Client: The target is a radical SAM protein from Pseudomonadota, possibly just one domain of it, and the binder is a nanobody.

Target sequence: MTDDGVLKALKESGCRWVEIGIETINQDSQNVHKQRVKLAELESTLARVQDAGLPVCSFLVNGFPDQTVDDMKESIDYVCDLIDKELLQTSYLFGLVPYPGSDLYADPKKFGMNLLHHDFRFYHEELPPVYQTEYAKPDDMHKMFLYGVEQLGEAMGRSSTLLDVASVSFTESYGKFWGGSHV

Starting nanobody: QVQLQESGGGLVQAGGSLRLSCAASGTISSIRVAGWYRQAPGKERELVASITRRGGANYADSVKGRFTISRDNAKNTVYLQMNSLKPEDTAVYYCAVISFRSSPYGGYEEYWGQGTQVTVSS

Folding the sequences together gives this model.
């Protein structure tokens, strides 16, 4: 794993970092019971880590090929609810980026993605996506990114347990190399 | 860890049909895309069809209109209906699933089945 500004900020935050599986949040209607069980298990796990005295922080990635715009909103809203319940201290939202040198870039159809252009200046998680899927266009995904930044910020501002958790910008980290984990 | 079990392969006459099944078990909470791949003797493995959790499908040009990928999320099973089979469809067919990671570094994991032989005689 390359050491960069993102990794340093995560290590300095003092948080237990978790990945929240989008498929746990975004279930189709045929799996409602299964979704409730998975969400209860996630929340129980978060509570146990909190009981151990460790602040819990997460990453949330949107733009997966099976997400609708409503799914993206649902994932953001759920994470905000976790912050309101004090099951998370904070969450950082990223857009999925098919960086040059990755398999996502080399074979996007394998991943259900259609690359729209190859102007690498726009391959960045805070810019409109360079791809579309069957369910979402770049502008709609970017609107959900902006919605998520606003909503997560507001939820963290409401939290009575929010502490000095370092804010992290992935933009500064991506300018350092090309074709690796973060092109 | 995801475990994949393929079934439904076999020998069939040209013009015939087969239905492949791939049952997934284990920890599947991150699986976003499933697919069928095939590898004929002396050739590289190639994507045949892929399907997202919600049913969005993509097909290789060589099978479009003849093959249909589908999934049953309640059973964690992916299917490949193969119609109008041709001798050139003869291959080992592999099920694969892709699990995206929710992390600042991105990435994905691939899980593969053992493969099932499909042989189409002329």

Where does it sit?

Consultant: Its CDR loops cover a site that includes the target's acidic Glu23 and Asp66, aromatic Phe64, Phe111 and Tyr135, and basic Lys109 and Lys110. Numbering is sequential along each chain, not by an antibody scheme. All structures here are computed, so every effect on binding is a prediction rather than a measurement.

Client: What about T52V/S102Y? In CDR2, Thr52 rests against the target's Pro65 and Asp66, while Ser102 in CDR3 only grazes the stretches around target Glu19 and Phe59.

Consultant: The pair is expected to help and becomes the running best. Val52 adds contact with target Tyr135. Tyr102 lies against target Gly21, Phe59, Val61 and Phe64, and hydrogen bonds to Glu23 and, through its backbone, Glu19. Better coverage of nonpolar surface may explain the gain, though the credit cannot be divided.

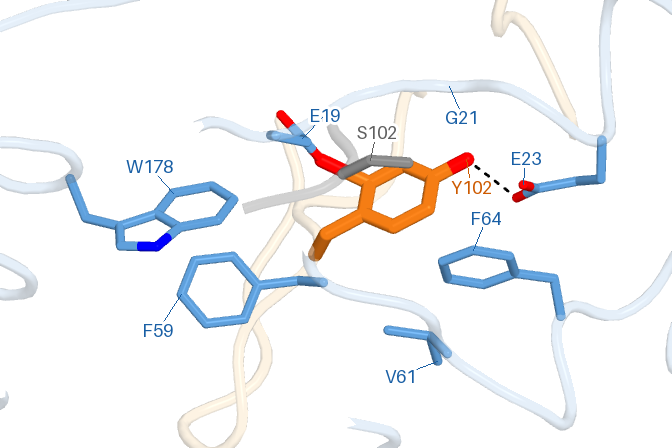
S102Y near target Glu19, Glu23, Phe59 and Phe64, with the old side chain gray, the new one orange and target residues blue. The close-ups each come from a single predicted structure, whose polar contacts are dashed; the text goes by what most predictions agree on, which may be fewer bonds.

Client: And N58Y? Asn58 in CDR2 touches the target's Lys109.

Consultant: Predicted binding is essentially unchanged, so Asn58 stays. The tyrosine meets the same lysine and finds no additional partner in this model.

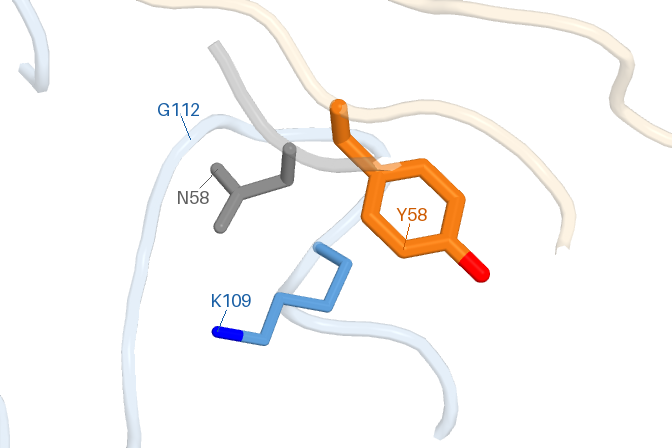
N58Y beside target Lys109 and Gly112.

Client: How does V52I fare, with Val52 against target Pro65, Asp66 and Tyr135?

Consultant: It is expected to hurt badly, and the nanobody can no longer be placed reliably. Threonine and valine, similar in size, both fit here, so isoleucine's extra carbon probably crowds a tight space.

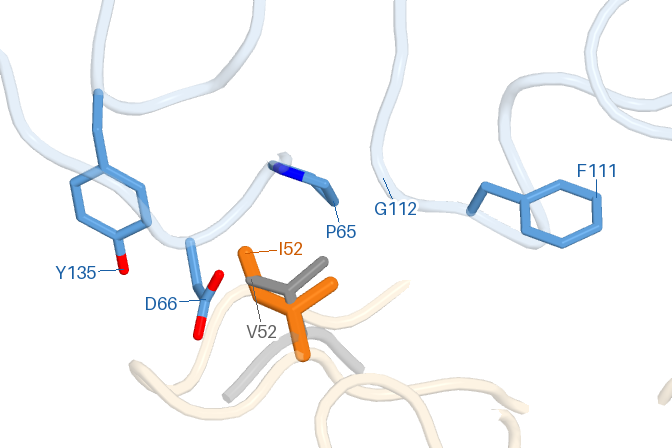
V52I among target Pro65, Asp66 and Tyr135.

Client: Consider R32G/Y105Q. Arg32 in CDR1 forms salt bridges with target Glu23 and Asp66 and touches Phe64. Tyr105 in CDR3 leans on target Tyr174.

Consultant: This variant is expected to hurt. The nanobody shifts, with Gly32 scarcely reaching Asp66 and Gln105 only brushing the target. Losing a positive charge beside two carboxylates is a plausible cause, but the lost aromatic contact could also matter.

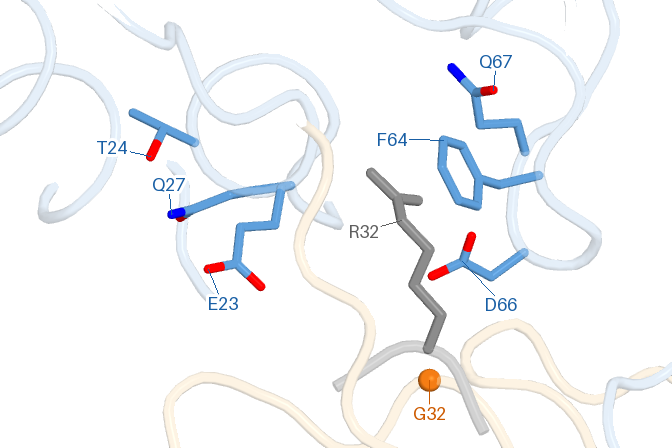
R32G near target Glu23, Phe64 and Asp66.

Client: What of S50T/S103R? Ser50 in CDR2 hydrogen bonds to the backbone of target Lys109 and touches Lys110. Ser103 in CDR3 hydrogen bonds to target Tyr174 and touches Trp178.

Consultant: Together they are expected to hurt. Thr50 keeps serine's contacts, but Arg103 finds no lasting partner, and binder Arg32 loses its bridge to target Glu23. That points toward the arginine, without isolating it.

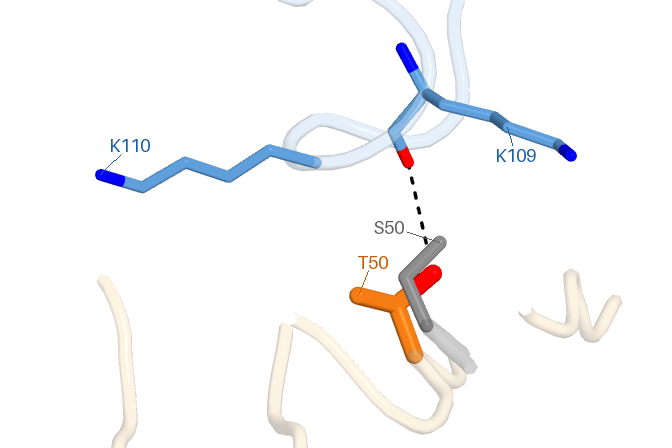
S50T beside target Lys109 and Lys110.

Client: Pro104 in CDR3 sits against target Phe94 and Tyr174. What does P104M do?

Consultant: The prediction is that it hurts. Methionine keeps Phe94 and trades Tyr174 for Glu125, while the binder's Arg32 and Tyr102 lose target Glu23 and Phe59, respectively. Proline's rigid ring may hold the loop in a useful shape.

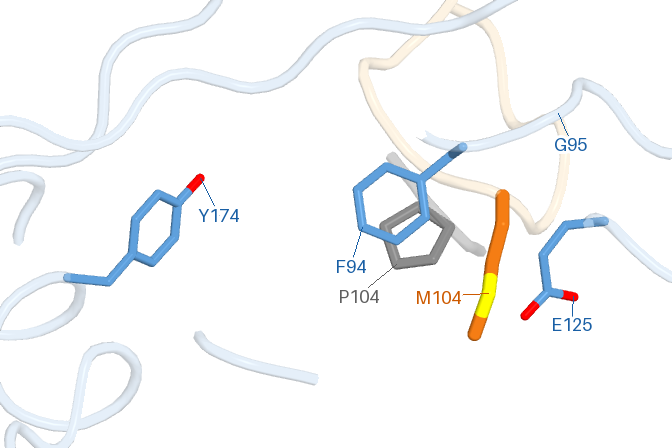
P104M near target Phe94, Glu125 and Tyr174.

Client: And E110G? The binder's Glu110, in CDR3, forms a salt bridge with the target's Lys110.

Consultant: Expect it to hurt severely, with no dependable model of the complex emerging. The charge pair probably anchors this end of the loop, and glycine may also loosen the backbone.

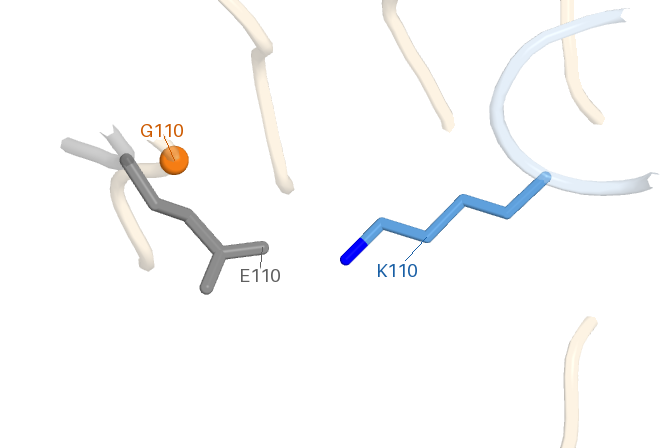
E110G opposite target Lys110.

Client: What about F100A? Phe100 in CDR3 nestles among target Phe64, Pro65, Leu104 and Phe111.

Consultant: That is expected to hurt greatly, leaving the binding arrangement uncertain. Alanine's methyl group presumably cannot fill the hydrophobic space that the ring occupies.

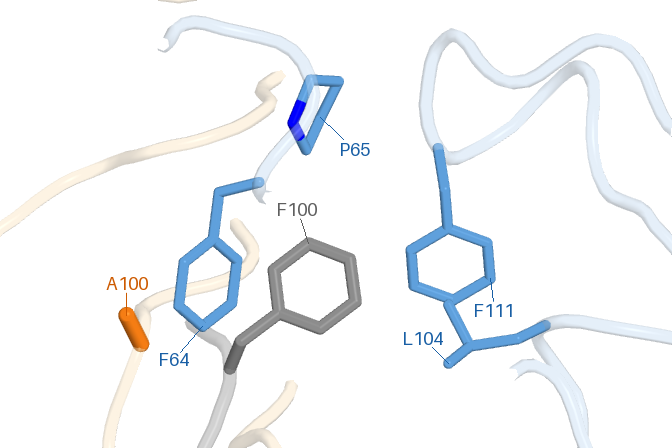
F100A among target Phe64, Pro65, Leu104 and Phe111.

Client: Its neighbor Arg101 lies against target Trp178. How does R101I do?

Consultant: It is expected to hurt. Isoleucine makes no persistent target contact, and binder Arg32 again loses target Glu23. Arginine's reach and charge may suit this position better than a shorter, branched hydrocarbon.

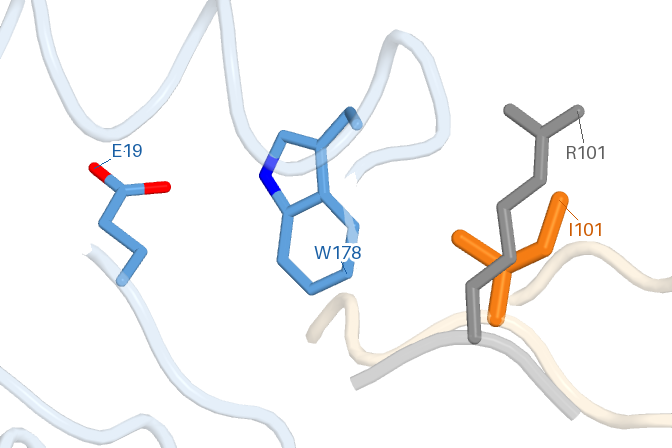
R101I near target Glu19 and Trp178.

Client: Take S30N/G56A. Ser30 in CDR1 just skims target Thr24, and the backbone of Gly56 in CDR2 hydrogen bonds to target Tyr135.

Consultant: This combination is expected to help, and it joins the running best. Asn30 reaches target His182, while Ala56 keeps the hydrogen bond and nestles against target Glu134 and Tyr135. Binder Arg53 also gains a bridge to target Glu23. Either mutation could be seating the loops more snugly.

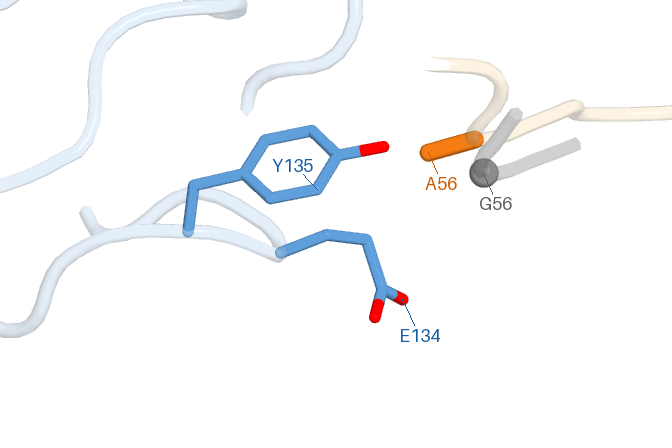
G56A beside target Glu134 and Tyr135.

Client: And R53Q/E110K? Arg53 in CDR2 bridges to target Glu23 and Asp66 and touches Ile25, while binder Glu110 pairs with target Lys110.

Consultant: The pair is expected to hurt a great deal, and no credible placement remains. One mutation removes a positive charge from an acidic patch, and the other sets lysine against lysine. Given E110G, losing the glutamate might be enough by itself.

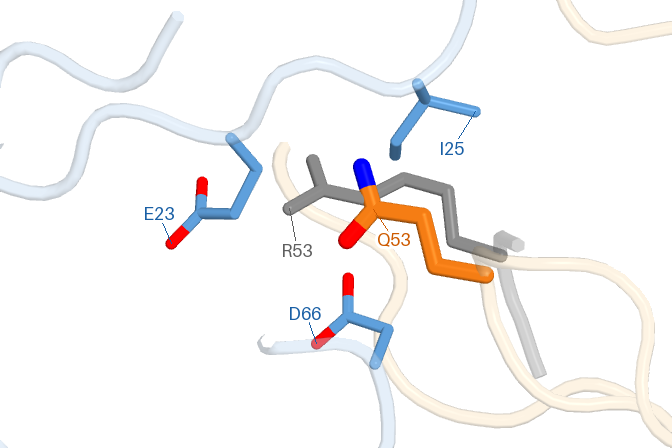
R53Q, laid onto the earlier design's pose, near target Glu23, Ile25 and Asp66.

Client: What about R53N/P104Y? Arg53 has those same contacts, and Pro104 rests on target Phe94.

Consultant: This is expected to hurt. The nanobody repositions, Asn53 touches Asp66 without a salt bridge, and Tyr104 meets target Phe59 and Tyr174 instead. Lost charge pairing and lost loop rigidity are both plausible causes.

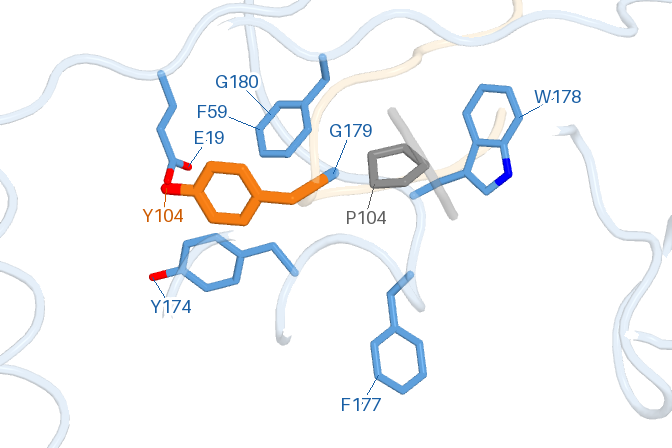
P104Y, with the old binder laid onto the new pose, near target Phe59, Tyr174 and Trp178.

Client: Gly107 in CDR3 has no consistent target contact. What does G107D do?

Consultant: It is expected to help, so it carries forward. Aspartate has no regular partner either, but binder Pro104 gains a backbone hydrogen bond with target Val97, and binder Tyr102 one with target Glu19, although binder Arg53 loses target Glu23. Direct contacts do not explain the gain; replacing glycine may steady the loop.

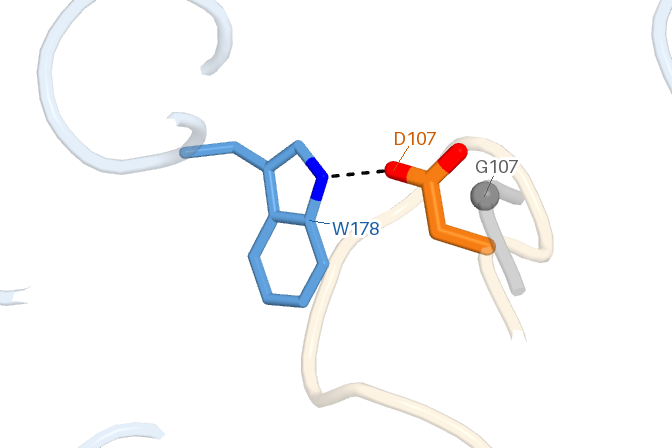
G107D with target Trp178.

Client: How about Y102N? Tyr102 now lies along target Glu19 to Gly21, Phe59 to Val61, and Phe64.

Consultant: It is expected to make little difference, and tyrosine stays. Asparagine touches Val61 and hydrogen bonds to the backbone of Phe59 and Val61. Those polar bonds may compensate for the surface the ring covered.

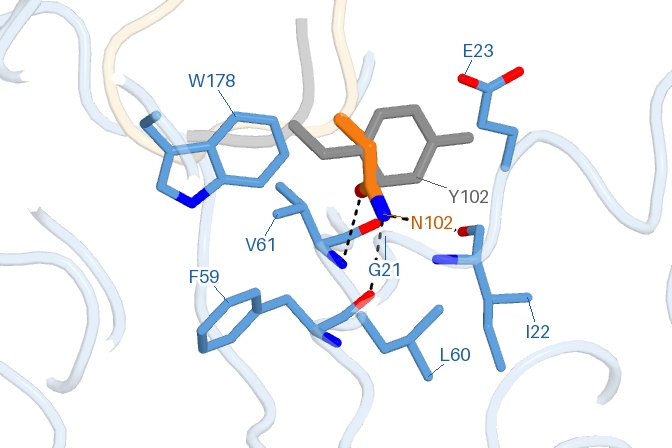
Y102N near target Gly21, Phe59, Leu60 and Val61.

Client: Then R54Q/I98L? Arg54 in CDR2 bridges to target Asp71, hydrogen bonds to Asp66's backbone and Tyr135, and touches Gln27 and Thr68. Ile98 in CDR3 contacts target Lys110 and Phe111.

Consultant: They are expected to hurt substantially. Gln54 keeps Tyr135 but holds Asp71 by only a hydrogen bond and loses its other partners. Leu98 keeps isoleucine's contacts, so the arginine looks the likelier loss, although leucine's different shape could contribute.

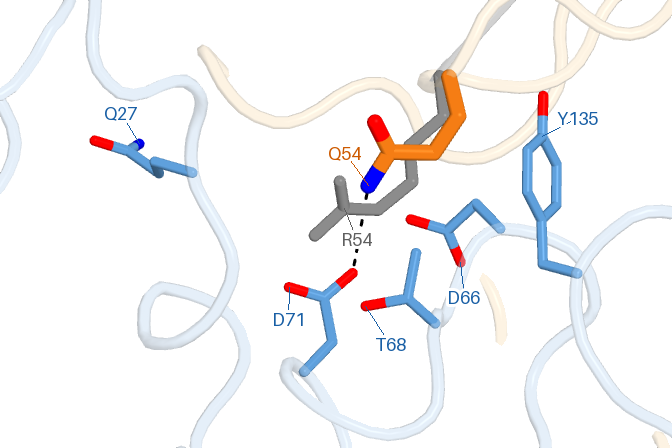
R54Q among target Asp66, Thr68, Asp71 and Tyr135.

Client: What happens with A56G/Y108D? Ala56 touches target Glu134 and Tyr135. Tyr108 in CDR3 hydrogen bonds to target Asp103 and lies against Phe111.

Consultant: This variant is expected to hurt sharply and yields no trustworthy arrangement. Earlier designs tolerate Gly56, so suspicion falls on Asp108, which removes a ring and puts negative charge near Asp103.

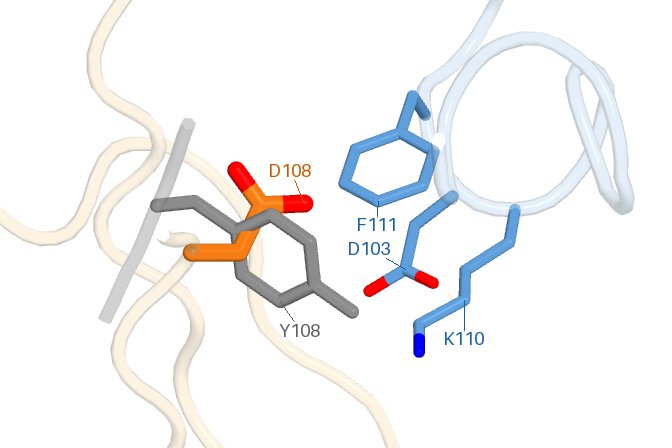
Y108D near target Asp103, Lys110 and Phe111.

Client: And N58Y on the current running best, where Asn58 still touches target Lys109?

Consultant: Here it is expected to help, and it is kept. Tyr58 contacts Lys109 and now also target Gly112, hydrogen bonding to that glycine's backbone. Binder Arg53 regains target Glu23. The mutations adopted since the earlier, neutral result, perhaps nearby G56A, may position the ring differently.

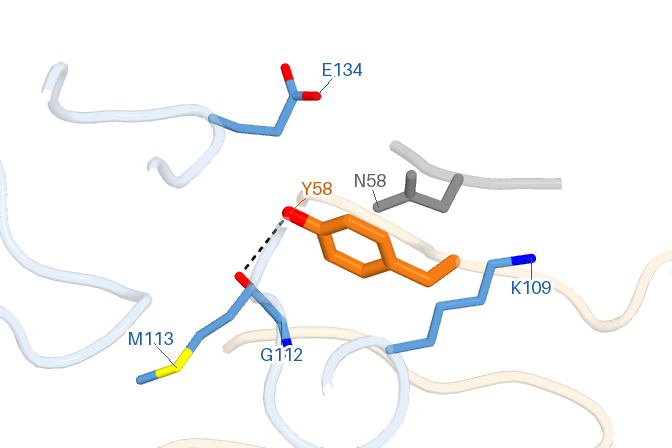
N58Y near target Lys109, Gly112 and Met113.

Client: What about Y102G? Tyr102 contacts target Glu19, Ile20, Phe59 to Val61 and Phe64, and hydrogen bonds to His182.

Consultant: It is expected to hurt. The nanobody shifts, and glycine makes only a backbone hydrogen bond to Glu19. It offers neither tyrosine's surface nor asparagine's side-chain bonds, which probably explains the loss.

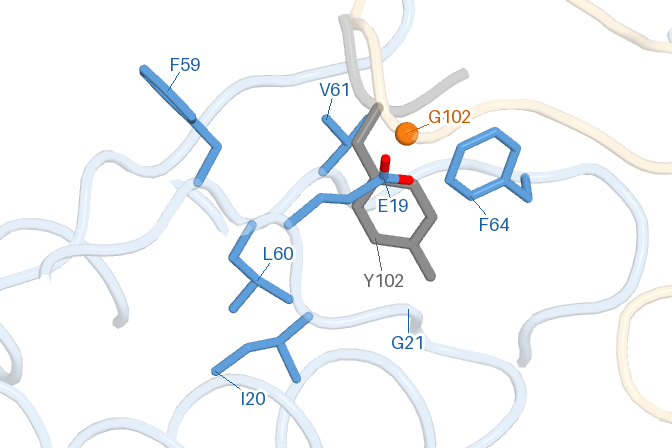
Y102G near target Glu19, Phe59, Val61 and Phe64.

Client: Which design comes out best overall?

Consultant: The one carrying S30N/T52V/G56A/N58Y/S102Y/G107D. It is predicted to bind far better than the starting nanobody, with a confidently modeled interface.

Final nanobody: QVQLQESGGGLVQAGGSLRLSCAASGTISNIRVAGWYRQAPGKERELVASIVRRGAAYYADSVKGRFTISRDNAKNTVYLQMNSLKPEDTAVYYCAVISFRYSPYGDYEEYWGQGTQVTVSS

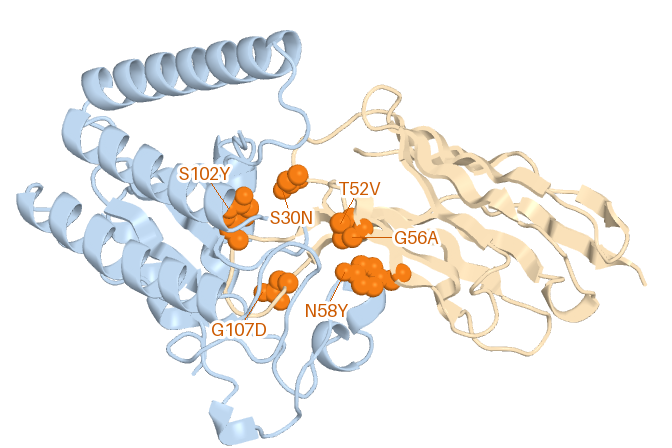
The whole final complex, with the target pale blue, the binder pale orange and side chains that differ from the start as orange spheres.

Client: So what does this target want from a binder?

Consultant: The predictions favor a hydrophobic center with matched charges around it. The clearest support is for binder Phe100 against target Phe64, Pro65 and Phe111, and binder Glu110 opposite target Lys110. Arginines at binder positions 32, 53 and 54 appear to suit target Glu23, Asp66 and Asp71, and binder Tyr108 suits target Asp103 and Phe111, though that evidence comes from paired mutations.

Elsewhere on the binder, they favor valine at 52, arginine at 101, proline at 104, aspartate at 107 and the Asn30 and Ala56 combination. Position 102 needs a side chain that engages the target's strands, either tyrosine or asparagine, while the benefit of Tyr58 depends on its background. Avoid extra bulk at 52, stripping the side chains at 100, 102 or 110, and placing like charges opposite the target's Asp103 or Lys110.